Mutational analysis of a nanobody designed against a Lactobacillaceae NlpC/P60 domain-containing protein

Target sequence: MTASQRTAIVNAALKYAGQDIPYVWGRKTPAGFDCSGLAAWVFNDAGLSLPSYTVSEEAYVSTTDVKTPADVITTAQPGDLLFWGDHGSSWHVAIYIGNGQYVAAPAPGYNVRVENVTTGFMPAFVGSYNA

Starting nanobody sequence: QVQLVESGGGLVQAGGSLRLSCAASGSIGFIPRSGWYRQAPGKERELVAAIWDNGGKIYADSVKGRFTISRDNAKNTVYLQMNSLKPEDTAVYYCNFPMITDLGGELYPYNYWGKGTPVTVSS

Predicted complex (target, then binder):
Amino acid sequence: MTASQRTAIVNAALKYAGQDIPYVWGRKTPAGFDCSGLAAWVFNDAGLSLPSYTVSEEAYVSTTDVKTPADVITTAQPGDLLFWGDHGSSWHVAIYIGNGQYVAAPAPGYNVRVENVTTGFMPAFVGSYNA
Amino acid sequence: QVQLVESGGGLVQAGGSLRLSCAASGSIGFIPRSGWYRQAPGKERELVAAIWDNGGKIYADSVKGRFTISRDNAKNTVYLQMNSLKPEDTAVYYCNFPMITDLGGELYPYNYWGKGTPVTVSS
């Protein structure tokens, strides 16, 4: 991805984090998102093809495993994806926005929001989109 | 605390069927995906099938068309129907439930694994 594409992705992610958009499992639009639907919408809004399922999204990225929040900060660039779960069976995805932070549709009962990378909710790998 | 109870494994002739169950009990949070893995002796654990709450499913190529994953959300139970079993399906089968819980306004994932249920397919 270019620097301009990364900026567009981060700005779109932050825009949706500011709109009180609820988590709705299986939803893929700004009326409500699940985690992979948010990622797909943000990337498609930036003109980059990304499907709306976490496992399918793995096929569009080059991955690097991470173990600590510091690994994420040193490995990920803004606009990269963060994945939870094993390769080939991920169950959560979010958009990295830099400085140890990401935008996610986190779970039922929550809106799309900015979160910090923490050991208590630690992603398993970083995905850099293959432009 | 969460407990996983697996059942349905055993010895079966090639061409036969088994139905595995894995029930979660205790303080159940949000379970975004439920899955079955297997490990044969001397091999790495591999994904067999997974199901997401929206009904999305994946299968290992080696089991497509023979195995069916399903979930009963009311019972927090995931099933694996295994038909047309082959000797190469012999393994210990493990269920896996990542679970997100809310503690004091913060979300915490925990990755629960069953203890495993052996399946032996004789030729």

The site considered included target loops bearing Y23 to K28, S52 and Y53, D86 to S90, A105 to Y110, and G120 and F121, together with strand residues W91, H92, R113 and E115. Both chains are numbered sequentially, without an antibody numbering scheme. All structures and outcomes were computed rather than measured, and real binding may differ. The starting nanobody, which could not be placed reliably on the target, served as the first lead.

The variant P32A+R33K+L107R was predicted to bind less avidly than the current lead. It changed CDR1 and CDR3 together, but neither molecule had a dependable pose, so contacts could not explain the decline.

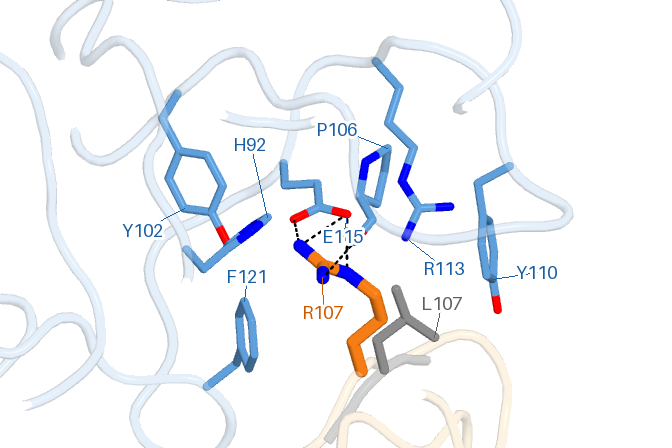
Binder L107R near target H92, P106, R113 and E115, with the old side chain gray, the new one orange and target residues blue. Only one of the repeated predictions is pictured each time, with dashes for its possible hydrogen bonds; a bond that most other predictions lack is treated as absent in the text.

With L107I+Y108D, modelled association deteriorated. These CDR3 mutations exchanged a leucine for its isomer and an aromatic ring for an acid, and the binding mode remained unresolved.

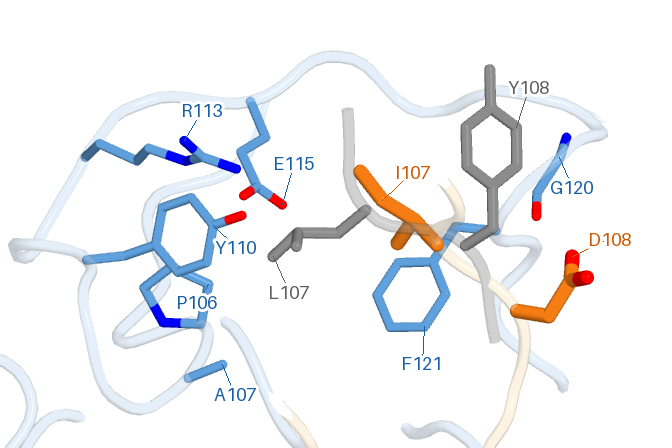
Binder L107I+Y108D near target P106, R113, G120 and F121.

R33F+L107F+Y108R ranked below the current lead in predicted binding. Removing a positive charge from CDR1 and adding one to CDR3 again gave no interpretable interface, and the starting sequence was retained.

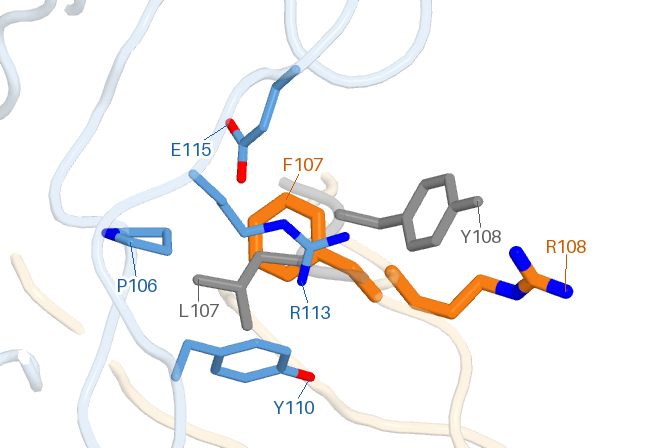
Binder L107F+Y108R near target P106, Y110, R113 and E115, with the old binder superposed on the new pose.

The predicted binding of G56R+L107R+P109S far outperformed that of the current lead, and all three mutations were carried forward. A defined pose emerged, with binder R56 in CDR2 resting against target Y53. In CDR3, R107 formed a salt bridge with target E115, hydrogen-bonded to H92 and the P106 backbone, and lay against F121, despite the nearby positive charge of target R113. Binder S109 contacted target W91 and F121 and made a backbone hydrogen bond with G120, plausibly helped by the amide hydrogen that proline lacks. No mutation could be credited alone, and L107R had not sufficed alongside P32A+R33K.

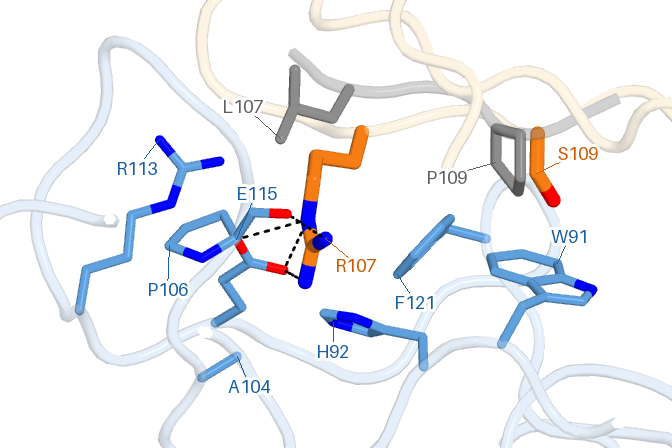
Binder L107R+P109S near target W91, H92, P106, E115 and F121.

F30E+P98V was expected to bind much more weakly than the current lead. Binder F30 in CDR1 had covered target A107 and P108, and P98 in CDR3 had rested on target W91. The variant had no reliable pose, perhaps because a carboxylate suited the nonpolar patch poorly or because valine reshaped CDR3.

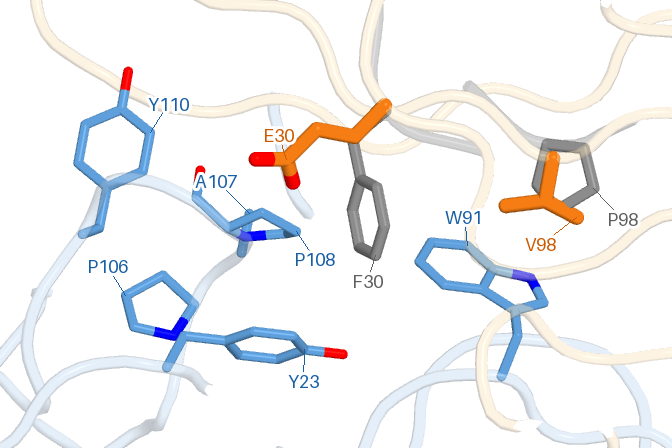
Binder F30E+P98V near target Y23, W91, A107 and P108, with the variant superposed on the earlier pose.

R33Q+R107Y greatly weakened predicted affinity. Binder Q33 preserved contact with target W91 and added hydrogen bonds to S89. Y107 lay against target P106, Y110, E115 and F121 but lacked the arginine's salt bridge and hydrogen bonds, and binder D102 lost its salt bridge with target R113. New contacts from binder Y37 and W52 apparently did not compensate.

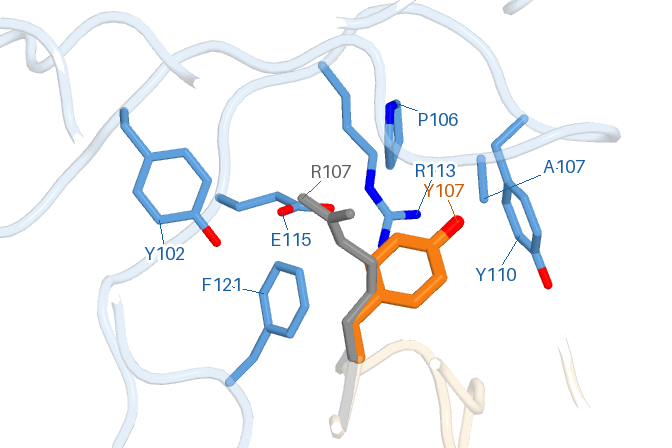
Binder R107Y near target P106, Y110, R113, E115 and F121.

The variant P32N+R56Q+R107V was predicted to bind far less avidly than the current lead. It replaced the binder proline on target W91 and the arginines at target Y53 and E115. No dependable pose remained, so the loss could not be apportioned.

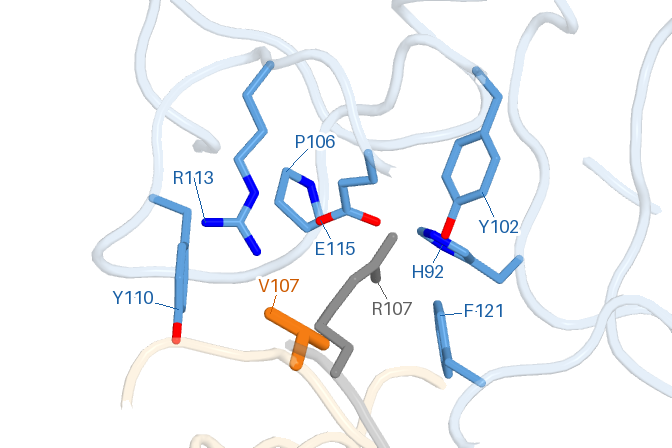
Binder R107V near target H92, P106, E115 and F121.

With D53S+S109P, modelled association deteriorated sharply. Binder D53 in CDR2 had hydrogen-bonded to target Y23 and W25, while the restored proline could not donate a backbone hydrogen bond toward target G120. Either change might have accounted for the pose becoming uncertain.

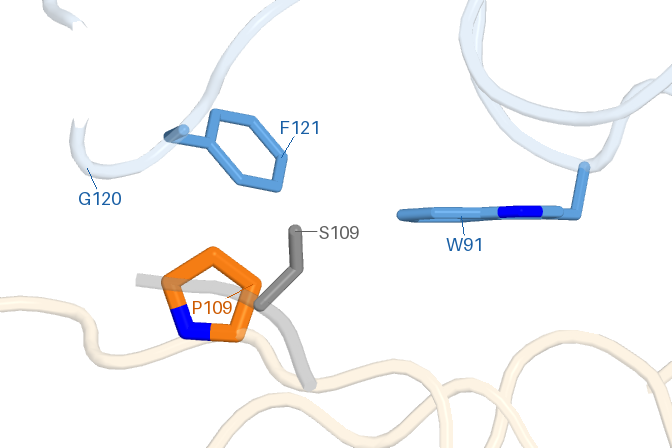
Binder S109P near target W91, G120 and F121.

D53T+D102I ranked above the current lead in predicted binding and replaced it. Binder T53 stayed against target W25 without the aspartate's hydrogen bonds, and I102 in CDR3 stayed against target Y110 without the salt bridge to R113. Binder framework residue N73 now reached target W25, and the G105 backbone hydrogen-bonded to target R113. Both acids were thus dispensable here, possibly because uncharged side chains cost less to bury beside aromatic rings.

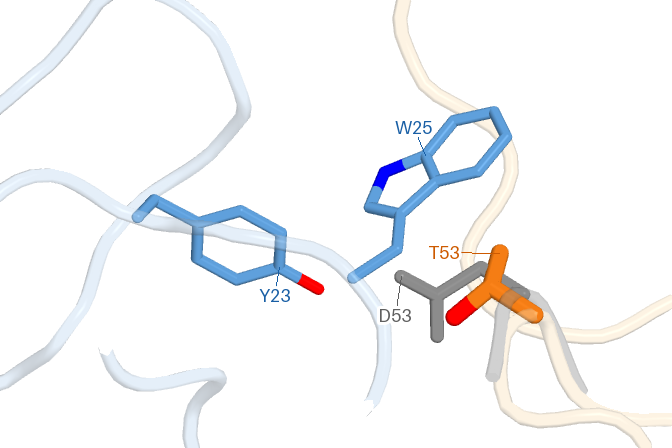
Binder D53T near target Y23 and W25.

In predicted binding, R33S+Y108W underperformed the current lead. Binder R33 had rested on target W91 and hydrogen-bonded to the S89 backbone, whereas serine only grazed W91. Binder W108 contacted target G120 as tyrosine had, and N73 left target W25. The shorter reach at position 33 was a plausible cause.

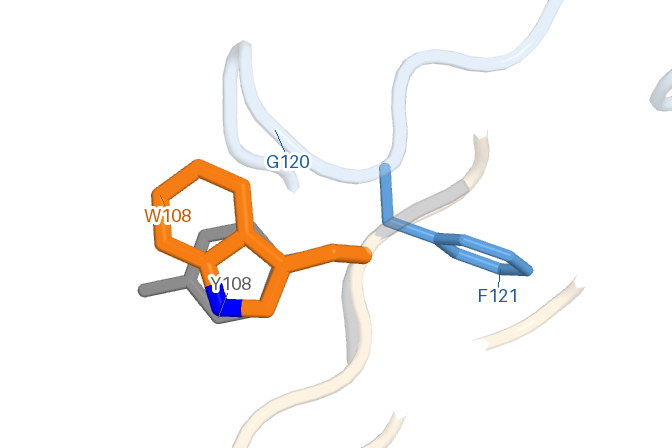
Binder Y108W near target G120 and F121.

R56G+I100F was expected to bind much more weakly than the current lead. Binder G56 gave up nearly all contact with target Y53. In CDR3, F100 kept the isoleucine's contacts with target W91 and F121 and added A107, but binder F30, R33 and N73 lost contacts with target Y23, the S89 backbone and W25, respectively. Lost CDR2 packing or displacement by the larger ring could have been responsible.

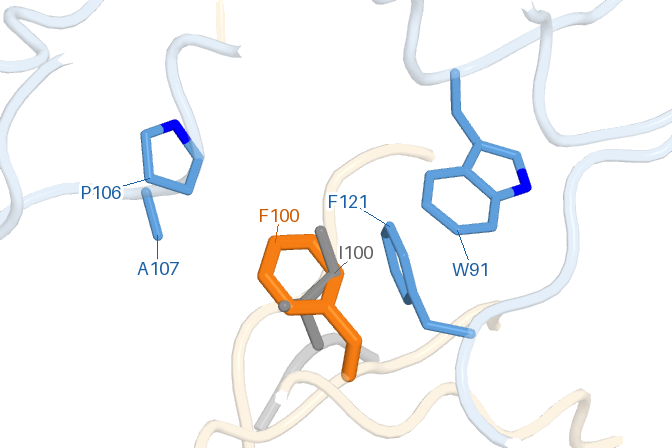
Binder I100F near target W91, A107 and F121.

F30Y+R33G+Y108L greatly reduced predicted affinity. Binder F30 had contacted target Y23, A107 and P108, but tyrosine retained only P108. G33 made no lasting contact, while L108 still met target G120. The depleted CDR1 interface offered the likeliest explanation, although neither mutation in that loop was tested alone.

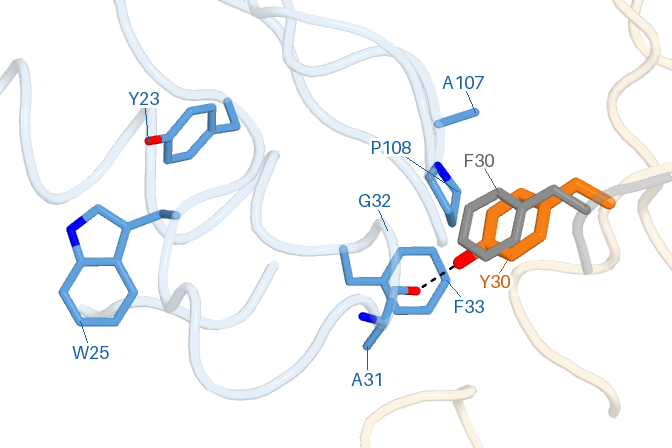
Binder F30Y near target Y23, W25, A107 and P108.

The variant P32A+W52S was predicted to bind far less avidly than the current lead. Binder A32 remained on target W91. W52 in CDR2 had spanned target Y53, V55, S89 and S90 and hydrogen-bonded to the S90 backbone, whereas serine merely brushed Y53, suggesting that the large indole mattered.

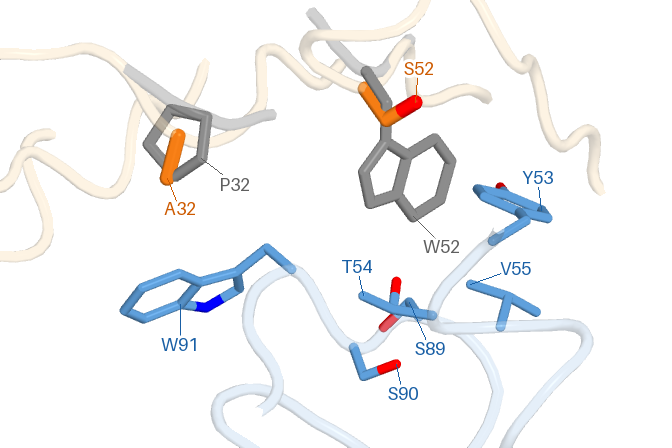
Binder P32A+W52S near target Y53, V55, S89, S90 and W91.

With W52R+R107L, modelled association deteriorated markedly. Binder R52 kept the hydrogen bond to the target S90 backbone, added one to T54 and contacted Y53 and W91, but no longer covered V55 or S89. L107 retained only packing on target P106 and F121, with none of the arginine's polar interactions.

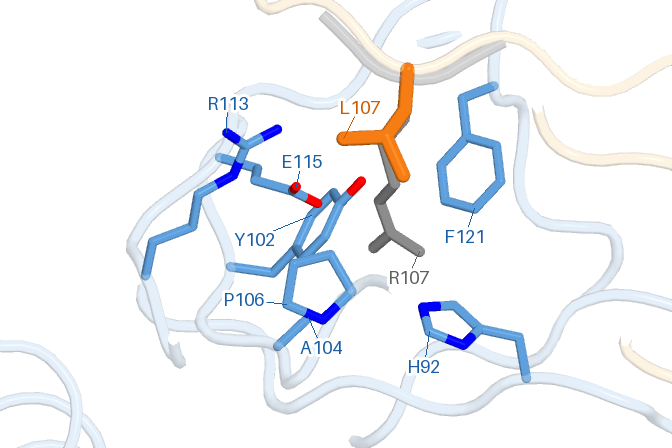
Binder R107L near target H92, P106, E115 and F121.

P32A+R107L ranked below the current lead in predicted binding. Binder A32 again contacted target W91, while L107 lay against target P106, E115 and F121 without a salt bridge or hydrogen bonds. Each mutation had fared worse when paired instead with a replacement of binder W52, which supported an important role for that tryptophan.

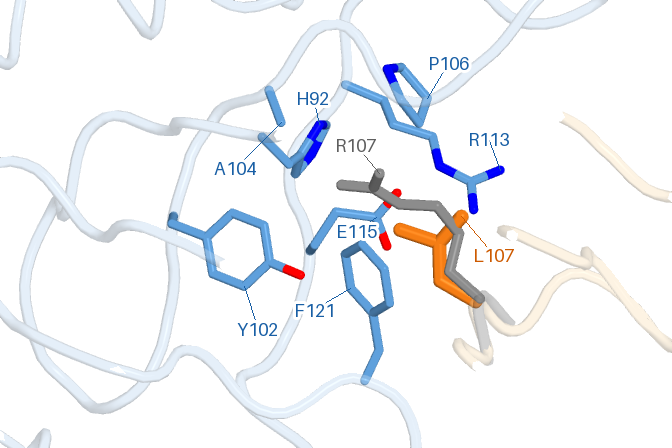
Binder R107L near target H92, P106, R113 and E115.

The predicted binding of N54D+I102F outperformed that of the current lead, and both mutations were kept. Binder N54 in CDR2 had made only glancing contacts, whereas aspartate formed a salt bridge with target K28, despite lying near target D34. Binder F102 extended the packing from target Y110 to P106 and A107. Binder R107 lost packing against target E115 but kept the salt bridge. Charge pairing and broader nonpolar contact could both have contributed.

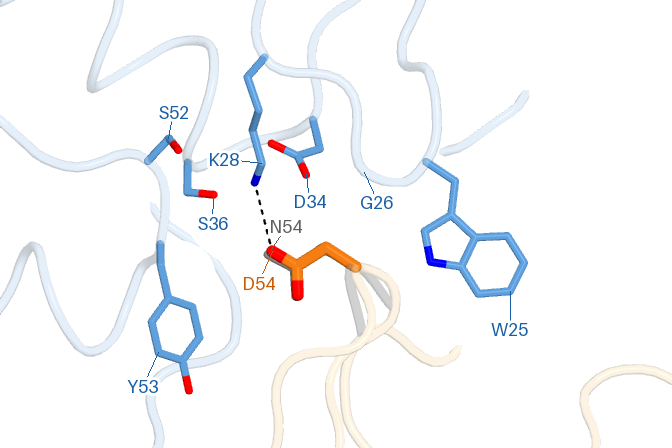
Binder N54D near target K28, D34, S52 and Y53.

This variant was the best overall. It carried D53T+N54D+G56R+D102F+L107R+P109S, had a confidently modelled interface and was predicted to bind far better than the starting nanobody.

Final nanobody sequence: QVQLVESGGGLVQAGGSLRLSCAASGSIGFIPRSGWYRQAPGKERELVAAIWTDGRKIYADSVKGRFTISRDNAKNTVYLQMNSLKPEDTAVYYCNFPMITFLGGERYSYNYWGKGTPVTVSS

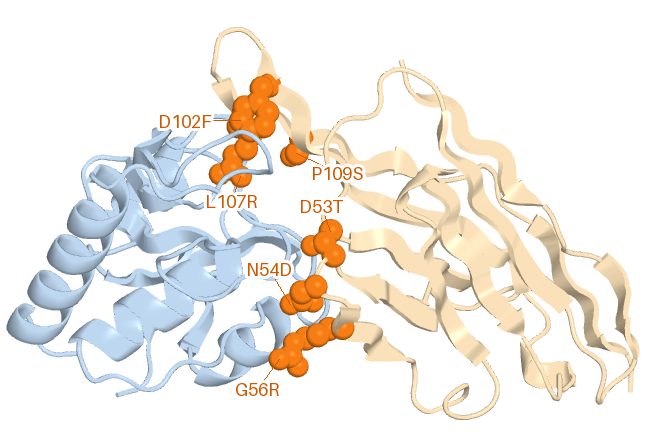
The final complex, with the target pale blue, the binder pale orange and side chains differing from the start as orange spheres.

Overall, the predictions favored broad packing on the target's aromatic and proline-rich surfaces, supplemented by well-placed charges. Binder W52 supplied a large ring over target Y53 and V55, with R56 also on Y53, while binder F30 and F102 covered the target loop from P106 to Y110. Binder P32, R33, P98 and I100 gathered around target W91. Arginine at binder position 107 suited target E115 and H92, aspartate at 54 suited target K28, threonine at 53 suited target W25, and serine at 109 allowed backbone pairing with target G120.

The predictions disfavored variants that replaced binder W52 or R107, shortened R33 or R56, made F30 more polar, enlarged I100 or restored proline at 109. A salt bridge from position 102 was not required. Because every variant combined mutations, these preferences for individual positions remained inferences.